# Reading an antibody interface with the tail fibre assembly protein gpK

The target is a lambda gpK-type virus tail fibre assembly protein from Pseudomonas: MNVFAEVGGNQQQIGGDCPEGWIVMTDARPDGEDTLDYVARSDGTWVIDSRIIRERSVRVEIDWQAAEMALIADQLIAIEDDDPSALPGTDRQWRDYRTKVRAWKDGAEHYPDSAFRPVQPG

The starting antibody Fv is: VH: QVQLQESGPGLVKPSQTLSLTCTVSAYSITSNSTWNWIRQHPGKGLEWIGYIVLNGKTFYNPSLKSRVTISRDTSKNQFSLKLSSVTAADTAVYYCARRNGKLILDSWGQGTTLTVSS VL: DIQMTQSPSSLSASVGDRVTITCRASQNIDYAVAWYQQKPGKVPKPLIYSASFLESGVPSRFSGSGSGTDFTLTISSLQPEDVATYFCHQDYDDPWTFGAGTKLELK

This is the structural model for those sequences.
Amino acid sequence: MNVFAEVGGNQQQIGGDCPEGWIVMTDARPDGEDTLDYVARSDGTWVIDSRIIRERSVRVEIDWQAAEMALIADQLIAIEDDDPSALPGTDRQWRDYRTKVRAWKDGAEHYPDSAFRPVQPG
Amino acid sequence: QVQLQESGPGLVKPSQTLSLTCTVSAYSITSNSTWNWIRQHPGKGLEWIGYIVLNGKTFYNPSLKSRVTISRDTSKNQFSLKLSSVTAADTAVYYCARRNGKLILDSWGQGTTLTVSS
Amino acid sequence: DIQMTQSPSSLSASVGDRVTITCRASQNIDYAVAWYQQKPGKVPKPLIYSASFLESGVPSRFSGSGSGTDFTLTISSLQPEDVATYFCHQDYDDPWTFGAGTKLELK
Repeated sequence: MNVFAEVGGNQQQIGGDCPEGWIVMTDARPDGEDTLDYVARSDGTWVIDSRIIRERSVRVEIDWQAAEMALIADQLIAIEDDDPSALPGTDRQWRDYRTKVRAWKDGAEHYPDSAFRPVQPG
Repeated sequence: QVQLQESGPGLVKPSQTLSLTCTVSAYSITSNSTWNWIRQHPGKGLEWIGYIVLNGKTFYNPSLKSRVTISRDTSKNQFSLKLSSVTAADTAVYYCARRNGKLILDSWGQGTTLTVSS
Repeated sequence: DIQMTQSPSSLSASVGDRVTITCRASQNIDYAVAWYQQKPGKVPKPLIYSASFLESGVPSRFSGSGSGTDFTLTISSLQPEDVATYFCHQDYDDPWTFGAGTKLELK
């Protein structure tokens, strides 16, 4: 069963006649969570190129930053209230961490590699 | 984990054809990989020779394309390199390697040394 | 063909030094750079893909940066086992090309 795709696109056609301007692929687009990130390459393979890798990683880091900023806000309130559920670390340590998390964006060293996220106090 | 192993002669005379085979083992060949030949001249960097995809299409470095044929035998889980009309300039370590869908050469054979000697 | 101009061709450094190696592409290749390490007598091993992403199992002292035409591999604190030749590699367009390599030695 032939698979067809347009170079640079993620849409595929399985079976039938090859659409004008499309090519025969070596196999179907890979399954999985990232299936829609694959685009057809002119050699008939599906790839997640460096631009797509970066765009996906940035989306993940934006979501993480938003969640972490909310967590920090709650933590600073818990520390001020002497709440026994507060996570380890002083108010100053958490405020310094907040600064690092806020700066974790395009232009930061290693961004958007999640292995290099700022690390919580404690 | 994909494993690759080169095999072939270590010595070839000028004007002859080099023939190398890469055997792929351990896990299945994925259809979304490219199967590459890369060489490294003595004391120098790496030069991409070409690759083959699962359906048999081949892609060659323009500098070598007139002398290179890459083929595969899926029943033996192998792909091969033929380089015709060799000269001393073709003396190198030859590697086979897999490129994955993220365009990383993530699996390399151990390399086989080819010496072209008159 | 896209030329990858790598510098320096060799360098010597001491354990603990910060080491930087650069690679310049002859045209804009976005983030389409990988870095490979080849230890003496060994096969090349991927370190960095897409300019800045660390391959699994690679120590965090390695990092990559850059986009467009100028790319850098950094070792934040050199270790004895980092003695190797390092290659940049563009995966933007065929034919794939490598930098000439940087041989890193201990002082």

The target site spans strands (Y38, R41, T45 to I48), a helix (S50 to S57) and loops around T26, D43 and P112. Numbering runs sequentially along each chain. All structures and binding outcomes here are computed, not measured.

## Heavy-chain L to G at position 54; light-chain A to T at position 32

This mutant ranks better and becomes the parent sequence. In CDR-L1, A32 hydrogen-bonds to target S50 through its backbone, whereas T32 offers a side-chain hydroxyl, a natural partner for serine. In CDR-H2, G54 replaces an unengaged leucine and grazes target T26. Either change could be responsible.

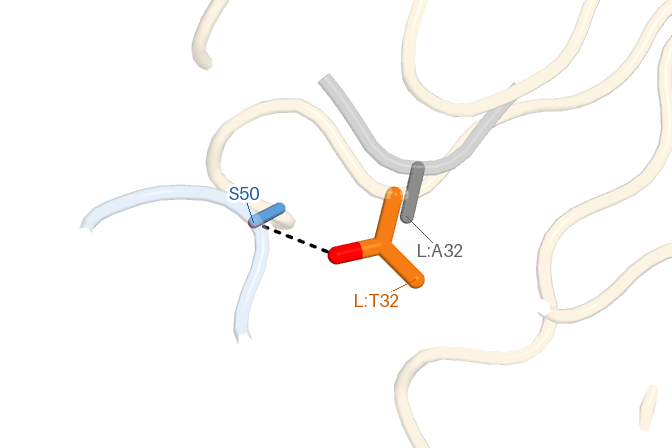
Light-chain A to T at position 32 beside target S50, with old side chains gray, new orange and target residues blue. These views use one predicted model apiece and draw its polar contacts as dashes; the description keeps to bonds found in a majority of the models.

## Heavy-chain V to P at position 53, F to W at 59; light-chain Y to W at 31, Y to L at 49

The modelled interface deteriorates sharply. In CDR-H2, P53 loses target T26 and W59 loses target D43. Light-chain W31 lies against target R51 and R54 but gives up the tyrosine's contacts with target S50, so larger rings seem to fit poorly. Framework position 49 has no lasting contact either way.

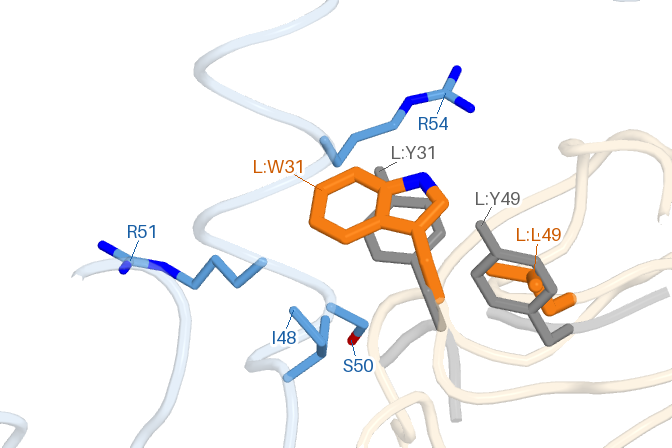
Light-chain Y to W at position 31 and Y to L at 49, with target I48, S50, R51 and R54.

## Heavy-chain V to R at position 53; light-chain F to H at 53, Y to D at 92, W to Q at 96

This mutant ranks far worse, with no reliable placement. Heavy-chain V53 normally sits against target T26 and D43, perhaps too snugly for arginine. Light-chain F53 (CDR-L2) covers target S57, P112 and D113, while the two CDR-L3 residues only brush target R41.

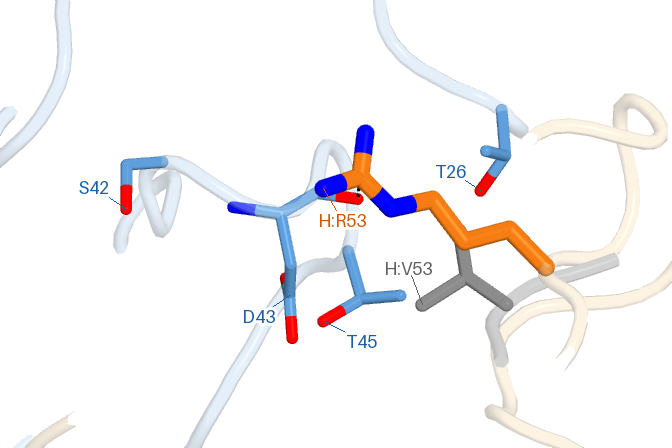
Heavy-chain V to R at position 53, with target T26, D43 and T45.

## Heavy-chain N to V at position 32, T to L at 34; light-chain D to Y at 30, S to Y at 50

Predicted binding is much weaker, and the pose is uncertain. Valine lacks the amide with which heavy-chain N32 (CDR-H1) bonds to the backbone of target W46. The other changes add bulk where the parent sequence just skims the target, possibly crowding it.

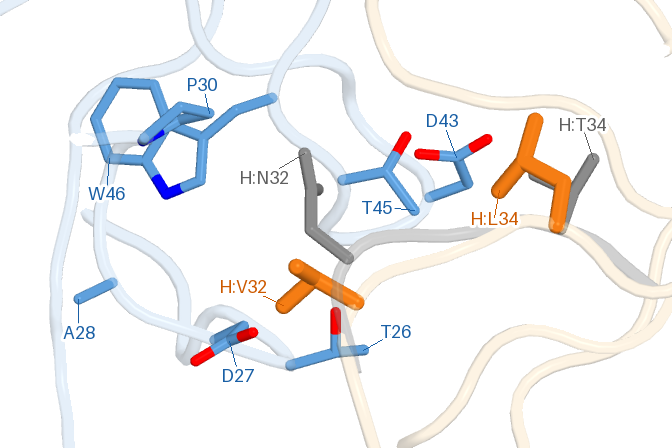
Heavy-chain N to V at position 32 and T to L at 34, overlaid on the earlier pose near target D27, T45 and W46.

## Heavy-chain N to T at position 32, T to P at 34; light-chain Y to T at 49, S to T at 52

The ranking is essentially unchanged, and the parent sequence stays. Heavy-chain T32 trades target D27 and W46 for a hydrogen bond to target T26, while P34 settles against target T45. Light-chain T52 loses the serine's bond to target R54, and T49 remains unengaged. Gains and losses may cancel.

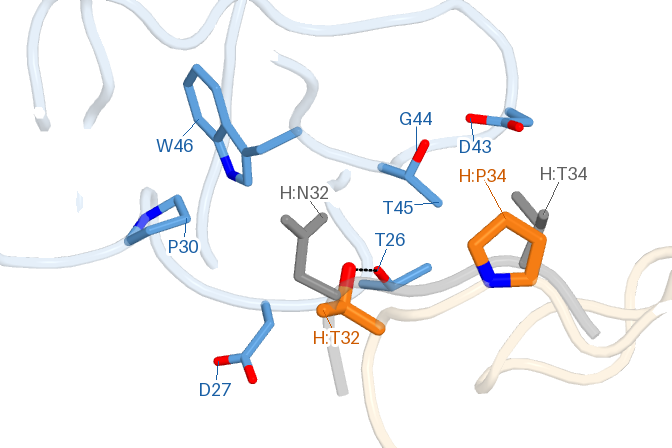
Heavy-chain N to T at position 32 and T to P at 34, with target T26, T45 and W46.

## Heavy-chain V to T at position 53, G to K at 101

The pair is computed to be unfavorable. K101 (CDR-H3) keeps the glycine's backbone bond to target I48, adding a salt bridge to target D34 and a hydrogen bond to target Y38. However, T53 loses target T26, and heavy-chain N32 loses target D27. New contacts may be paid for elsewhere.

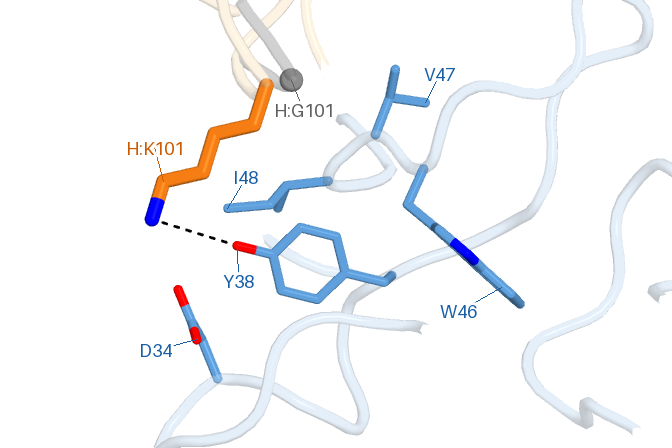
Heavy-chain G to K at position 101, with target D34, Y38 and I48.

## Heavy-chain N to G at position 32, V to T at 53; light-chain D to P at 94

The modelled interface improves, and all three changes carry forward. G32 gives up target W46 but keeps a backbone bond to target D27. T53 puts a polar group near target D43, and nearby heavy-chain N55 gains a bond to target T26. Light-chain position 94 has no stable contact before or after. The gain cannot be assigned to one change.

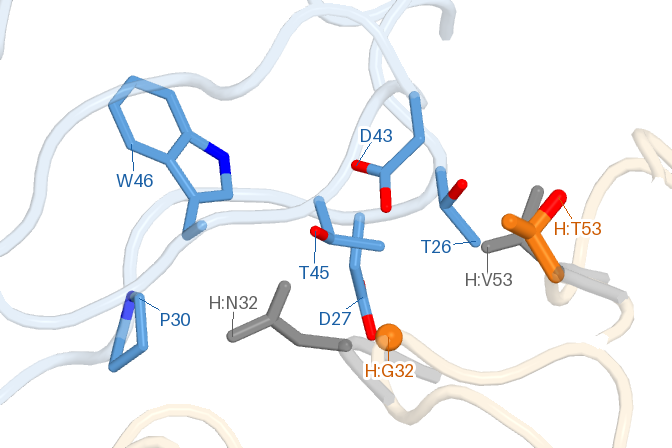
Heavy-chain N to G at position 32 and V to T at 53, with target D27, D43 and W46.

## Heavy-chain Y to H at position 51, G to K at 101

This mutant is predicted to bind more weakly. H51 (CDR-H2) preserves the tyrosine's hydrogen bond and packing with target D43. K101 again reaches target D34 and Y38, while heavy-chain N55 and light-chain Y31 each lose a hydrogen bond. Lysine is common to both setbacks, making it the likelier cause.

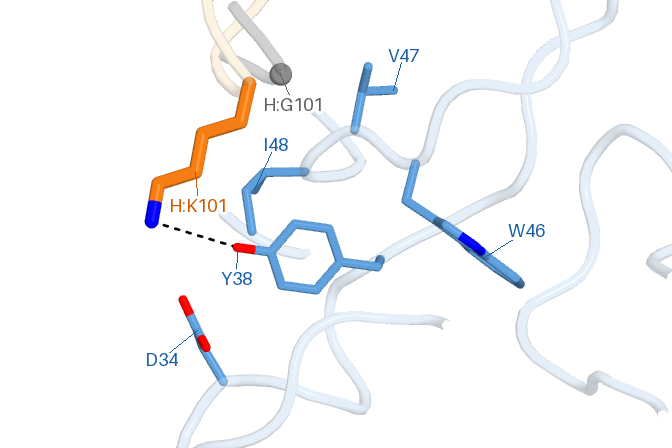
Heavy-chain G to K at position 101, beside target D34, Y38 and I48.

## Heavy-chain T to A at position 34, Y to H at 51, L to G at 103; light-chain W to I at 96

The combination is computed to be favorable and becomes the parent sequence. H51 holds target D43, and A34 gives up only marginal contacts. Heavy-chain G103 and light-chain I96 shed packing against target R41, with G103 also easing off target V47.

Meanwhile heavy-chain T53 gains target T45, N55 moves its bond to the backbone of target M25, and light-chain T32 adds a backbone bond to target S50. Smaller side chains may let the surfaces seat better.

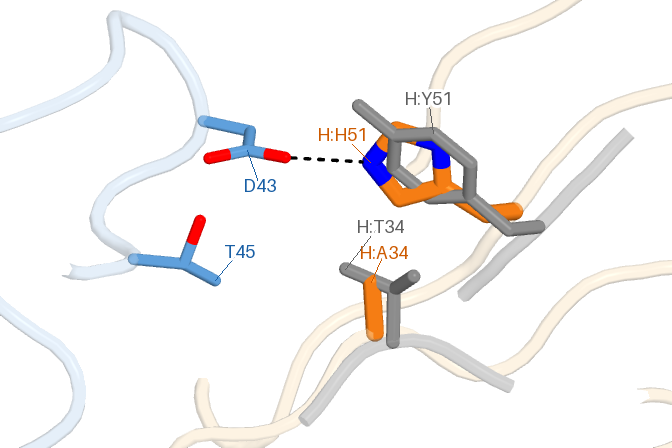
Heavy-chain Y to H at position 51 and T to A at 34, with target D43 and T45.

## Heavy-chain S to T at position 33; light-chain D to G at 30, Y to F at 31, F to P at 53

This mutant ranks far worse. Light-chain G30 forfeits a salt bridge to target R51, F31 slips off target S50, and P53 abandons the patch spanning target I53, S57, P112 and D113. These losses probably matter more than heavy-chain position 33, which still just grazes target T45.

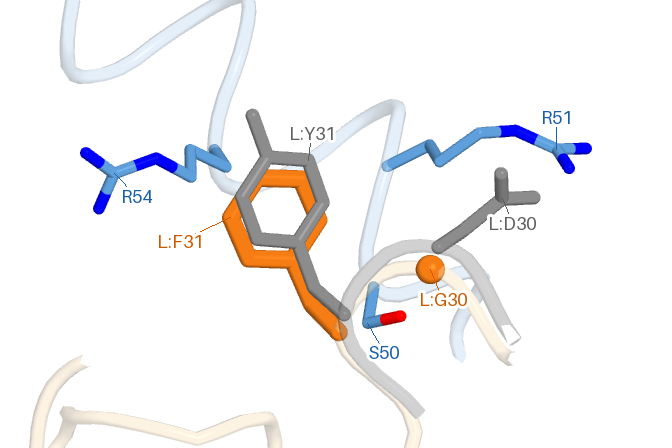
Light-chain Y to F at position 31 and D to G at 30, with target S50, R51 and R54.

## Light-chain Y to F at position 31, S to L at 50, F to V at 53

The modelled interface deteriorates greatly, leaving no dependable pose. All three original residues lie against the target helix. Removing a hydroxyl at 31, adding bulk at 50 and losing the ring at 53 could each spoil that fit.

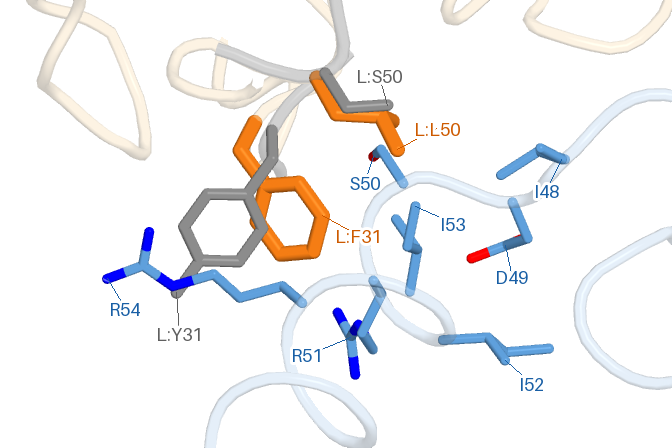
Light-chain Y to F at position 31 and S to L at 50, overlaid on the earlier pose near target S50, I53 and R54.

## Heavy-chain S to R at position 33, T to V at 53, F to W at 59; light-chain D to S at 91

The set is computed to be strongly unfavorable, and its placement is unresolved. Serine cannot reproduce the salt bridge from light-chain D91 (CDR-L3) to target R41. The heavy-chain changes alter residues facing target D43 and T45, though valine at 53 is tolerated in earlier parent sequences.

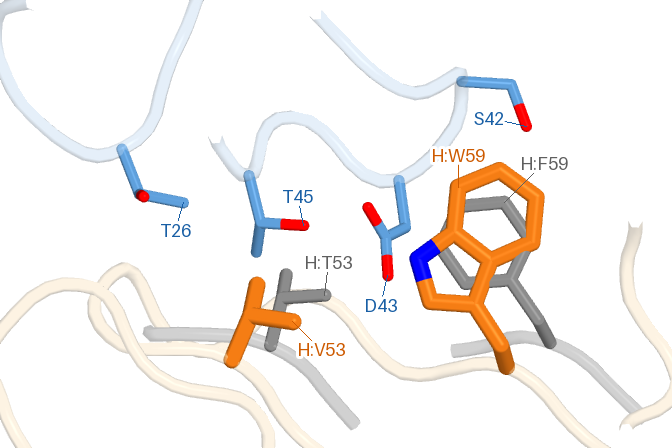
Heavy-chain T to V at position 53 and F to W at 59, with target T26, D43 and T45.

## Heavy-chain T to R at position 53; light-chain T to H at 32

Much weaker binding is predicted, without a trustworthy pose. Both threonines sit close to the target, heavy-chain T53 against D43 and T45, and light-chain T32 against S50. Arginine might seem a good partner for aspartate, but both replacements may be too large.

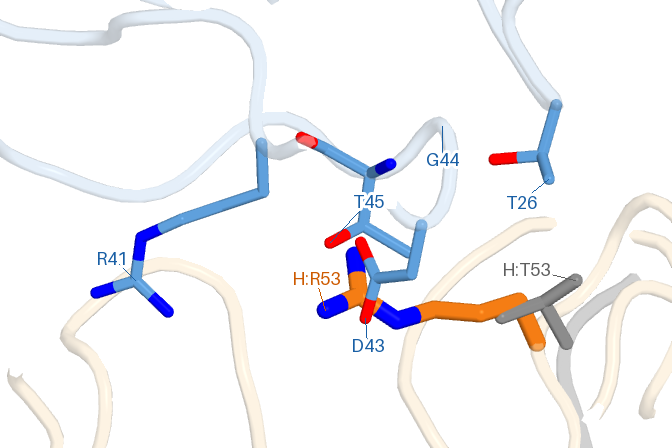
Heavy-chain T to R at position 53, overlaid on the earlier pose near target D43 and T45.

## Light-chain I to L at position 29, L to T at 54, D to T at 91

This mutant ranks worse. T54 still meets target F116, and L29 loses only a glancing contact. T91 keeps its backbone bond to target R41 but has no charge for the salt bridge. That loss, plus both bonds from light-chain T32 to target S50, plausibly explains the decline.

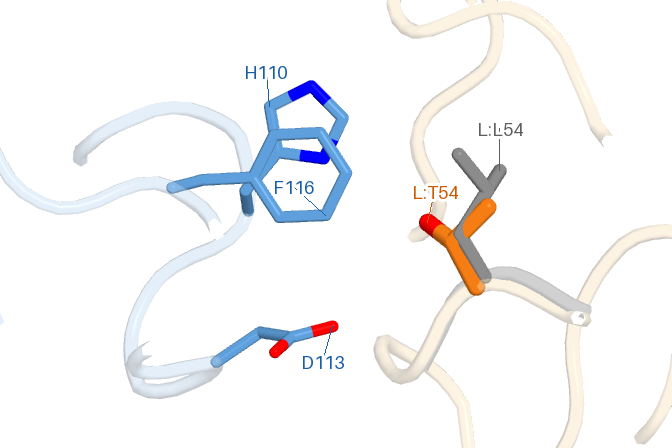
Light-chain L to T at position 54, with target H110, D113 and F116.

## Heavy-chain G to S at position 32, G to N at 101; light-chain D to G at 30

The modelled interface deteriorates. Heavy-chain S32 sits more closely against target T26 and D27, and N101 adds target Y38 while retaining the bond to target I48. On the light chain, G30 loses the salt bridge to target R51 and T32 loses its hydrogen bonds. The extra packing apparently fails to compensate.

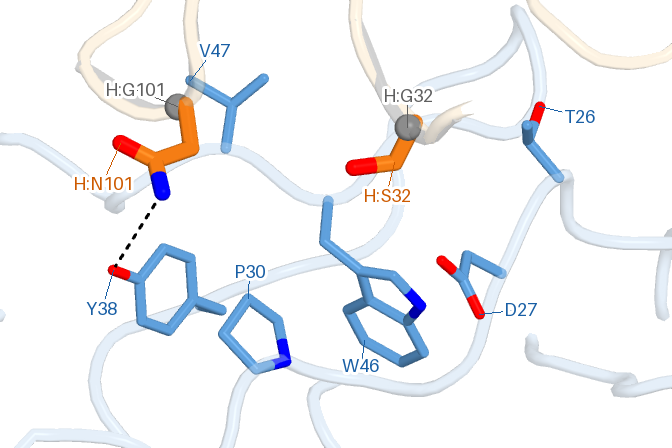
Heavy-chain G to N at position 101 and G to S at 32, with target T26, D27 and Y38.

## Heavy-chain T to A at position 53, F to I at 59; light-chain S to E at 52, F to Y at 53

This mutant ranks far worse and cannot be placed reliably. The heavy-chain changes trim two residues resting on target D43. The light-chain changes replace a serine bonded to target R54 and add a hydroxyl to the ring covering target P112. Their effects cannot be separated.

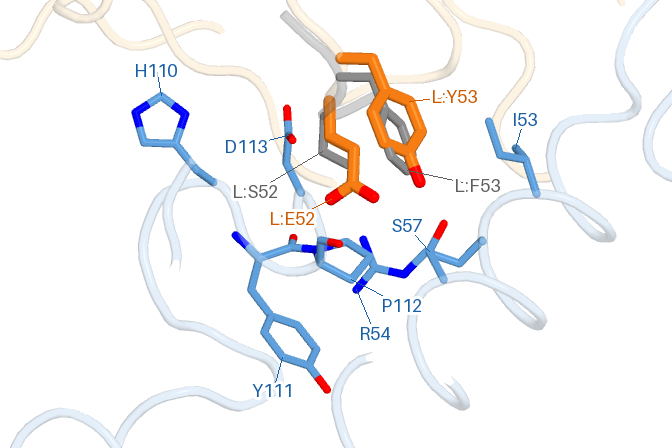
Light-chain F to Y at position 53 and S to E at 52, overlaid on the earlier pose near target R54, S57 and P112.

## The resulting design

The best design ranks far better than the start and has a confidently predicted interface. It carries heavy-chain G32, A34, H51, T53, G54 and G103, with light-chain T32, P94 and I96.

Its sequence is: VH: QVQLQESGPGLVKPSQTLSLTCTVSAYSITSGSAWNWIRQHPGKGLEWIGHITGNGKTFYNPSLKSRVTISRDTSKNQFSLKLSSVTAADTAVYYCARRNGKGILDSWGQGTTLTVSS VL: DIQMTQSPSSLSASVGDRVTITCRASQNIDYTVAWYQQKPGKVPKPLIYSASFLESGVPSRFSGSGSGTDFTLTISSLQPEDVATYFCHQDYDPPITFGAGTKLELK

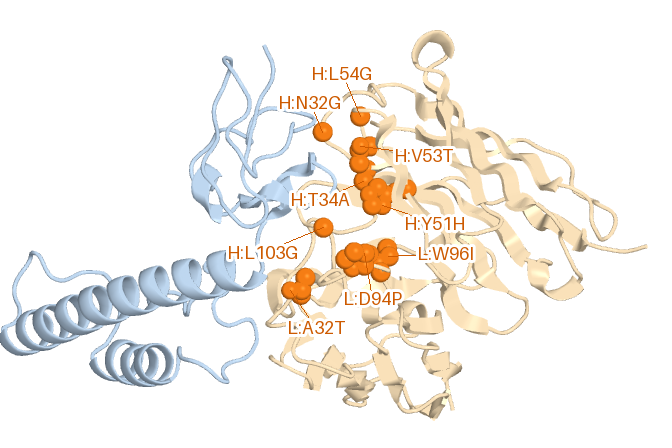
The whole complex, with the target pale blue, the binder pale orange and changed side chains as orange spheres.

## What this target wants

Because the changes come in groups, these preferences are inferences. Around target D43, the predictions favor a hydrogen-bonding ring at heavy-chain 51, compact T53, F59 for packing and R99 for a salt bridge. Heavy-chain G101 pairs with the backbone of target I48 without needing a side chain.

On the light chain, they favor acidic D30 and D91 opposite target R51 and R41, Y31 and small, polar T32 at target S50, and F53 across target I53 and P112.

They disfavor bulk at heavy-chain 53, longer side chains at heavy-chain 101, loss of either light-chain salt bridge, and replacement of heavy-chain F59 or light-chain Y31 and F53, even with similar rings.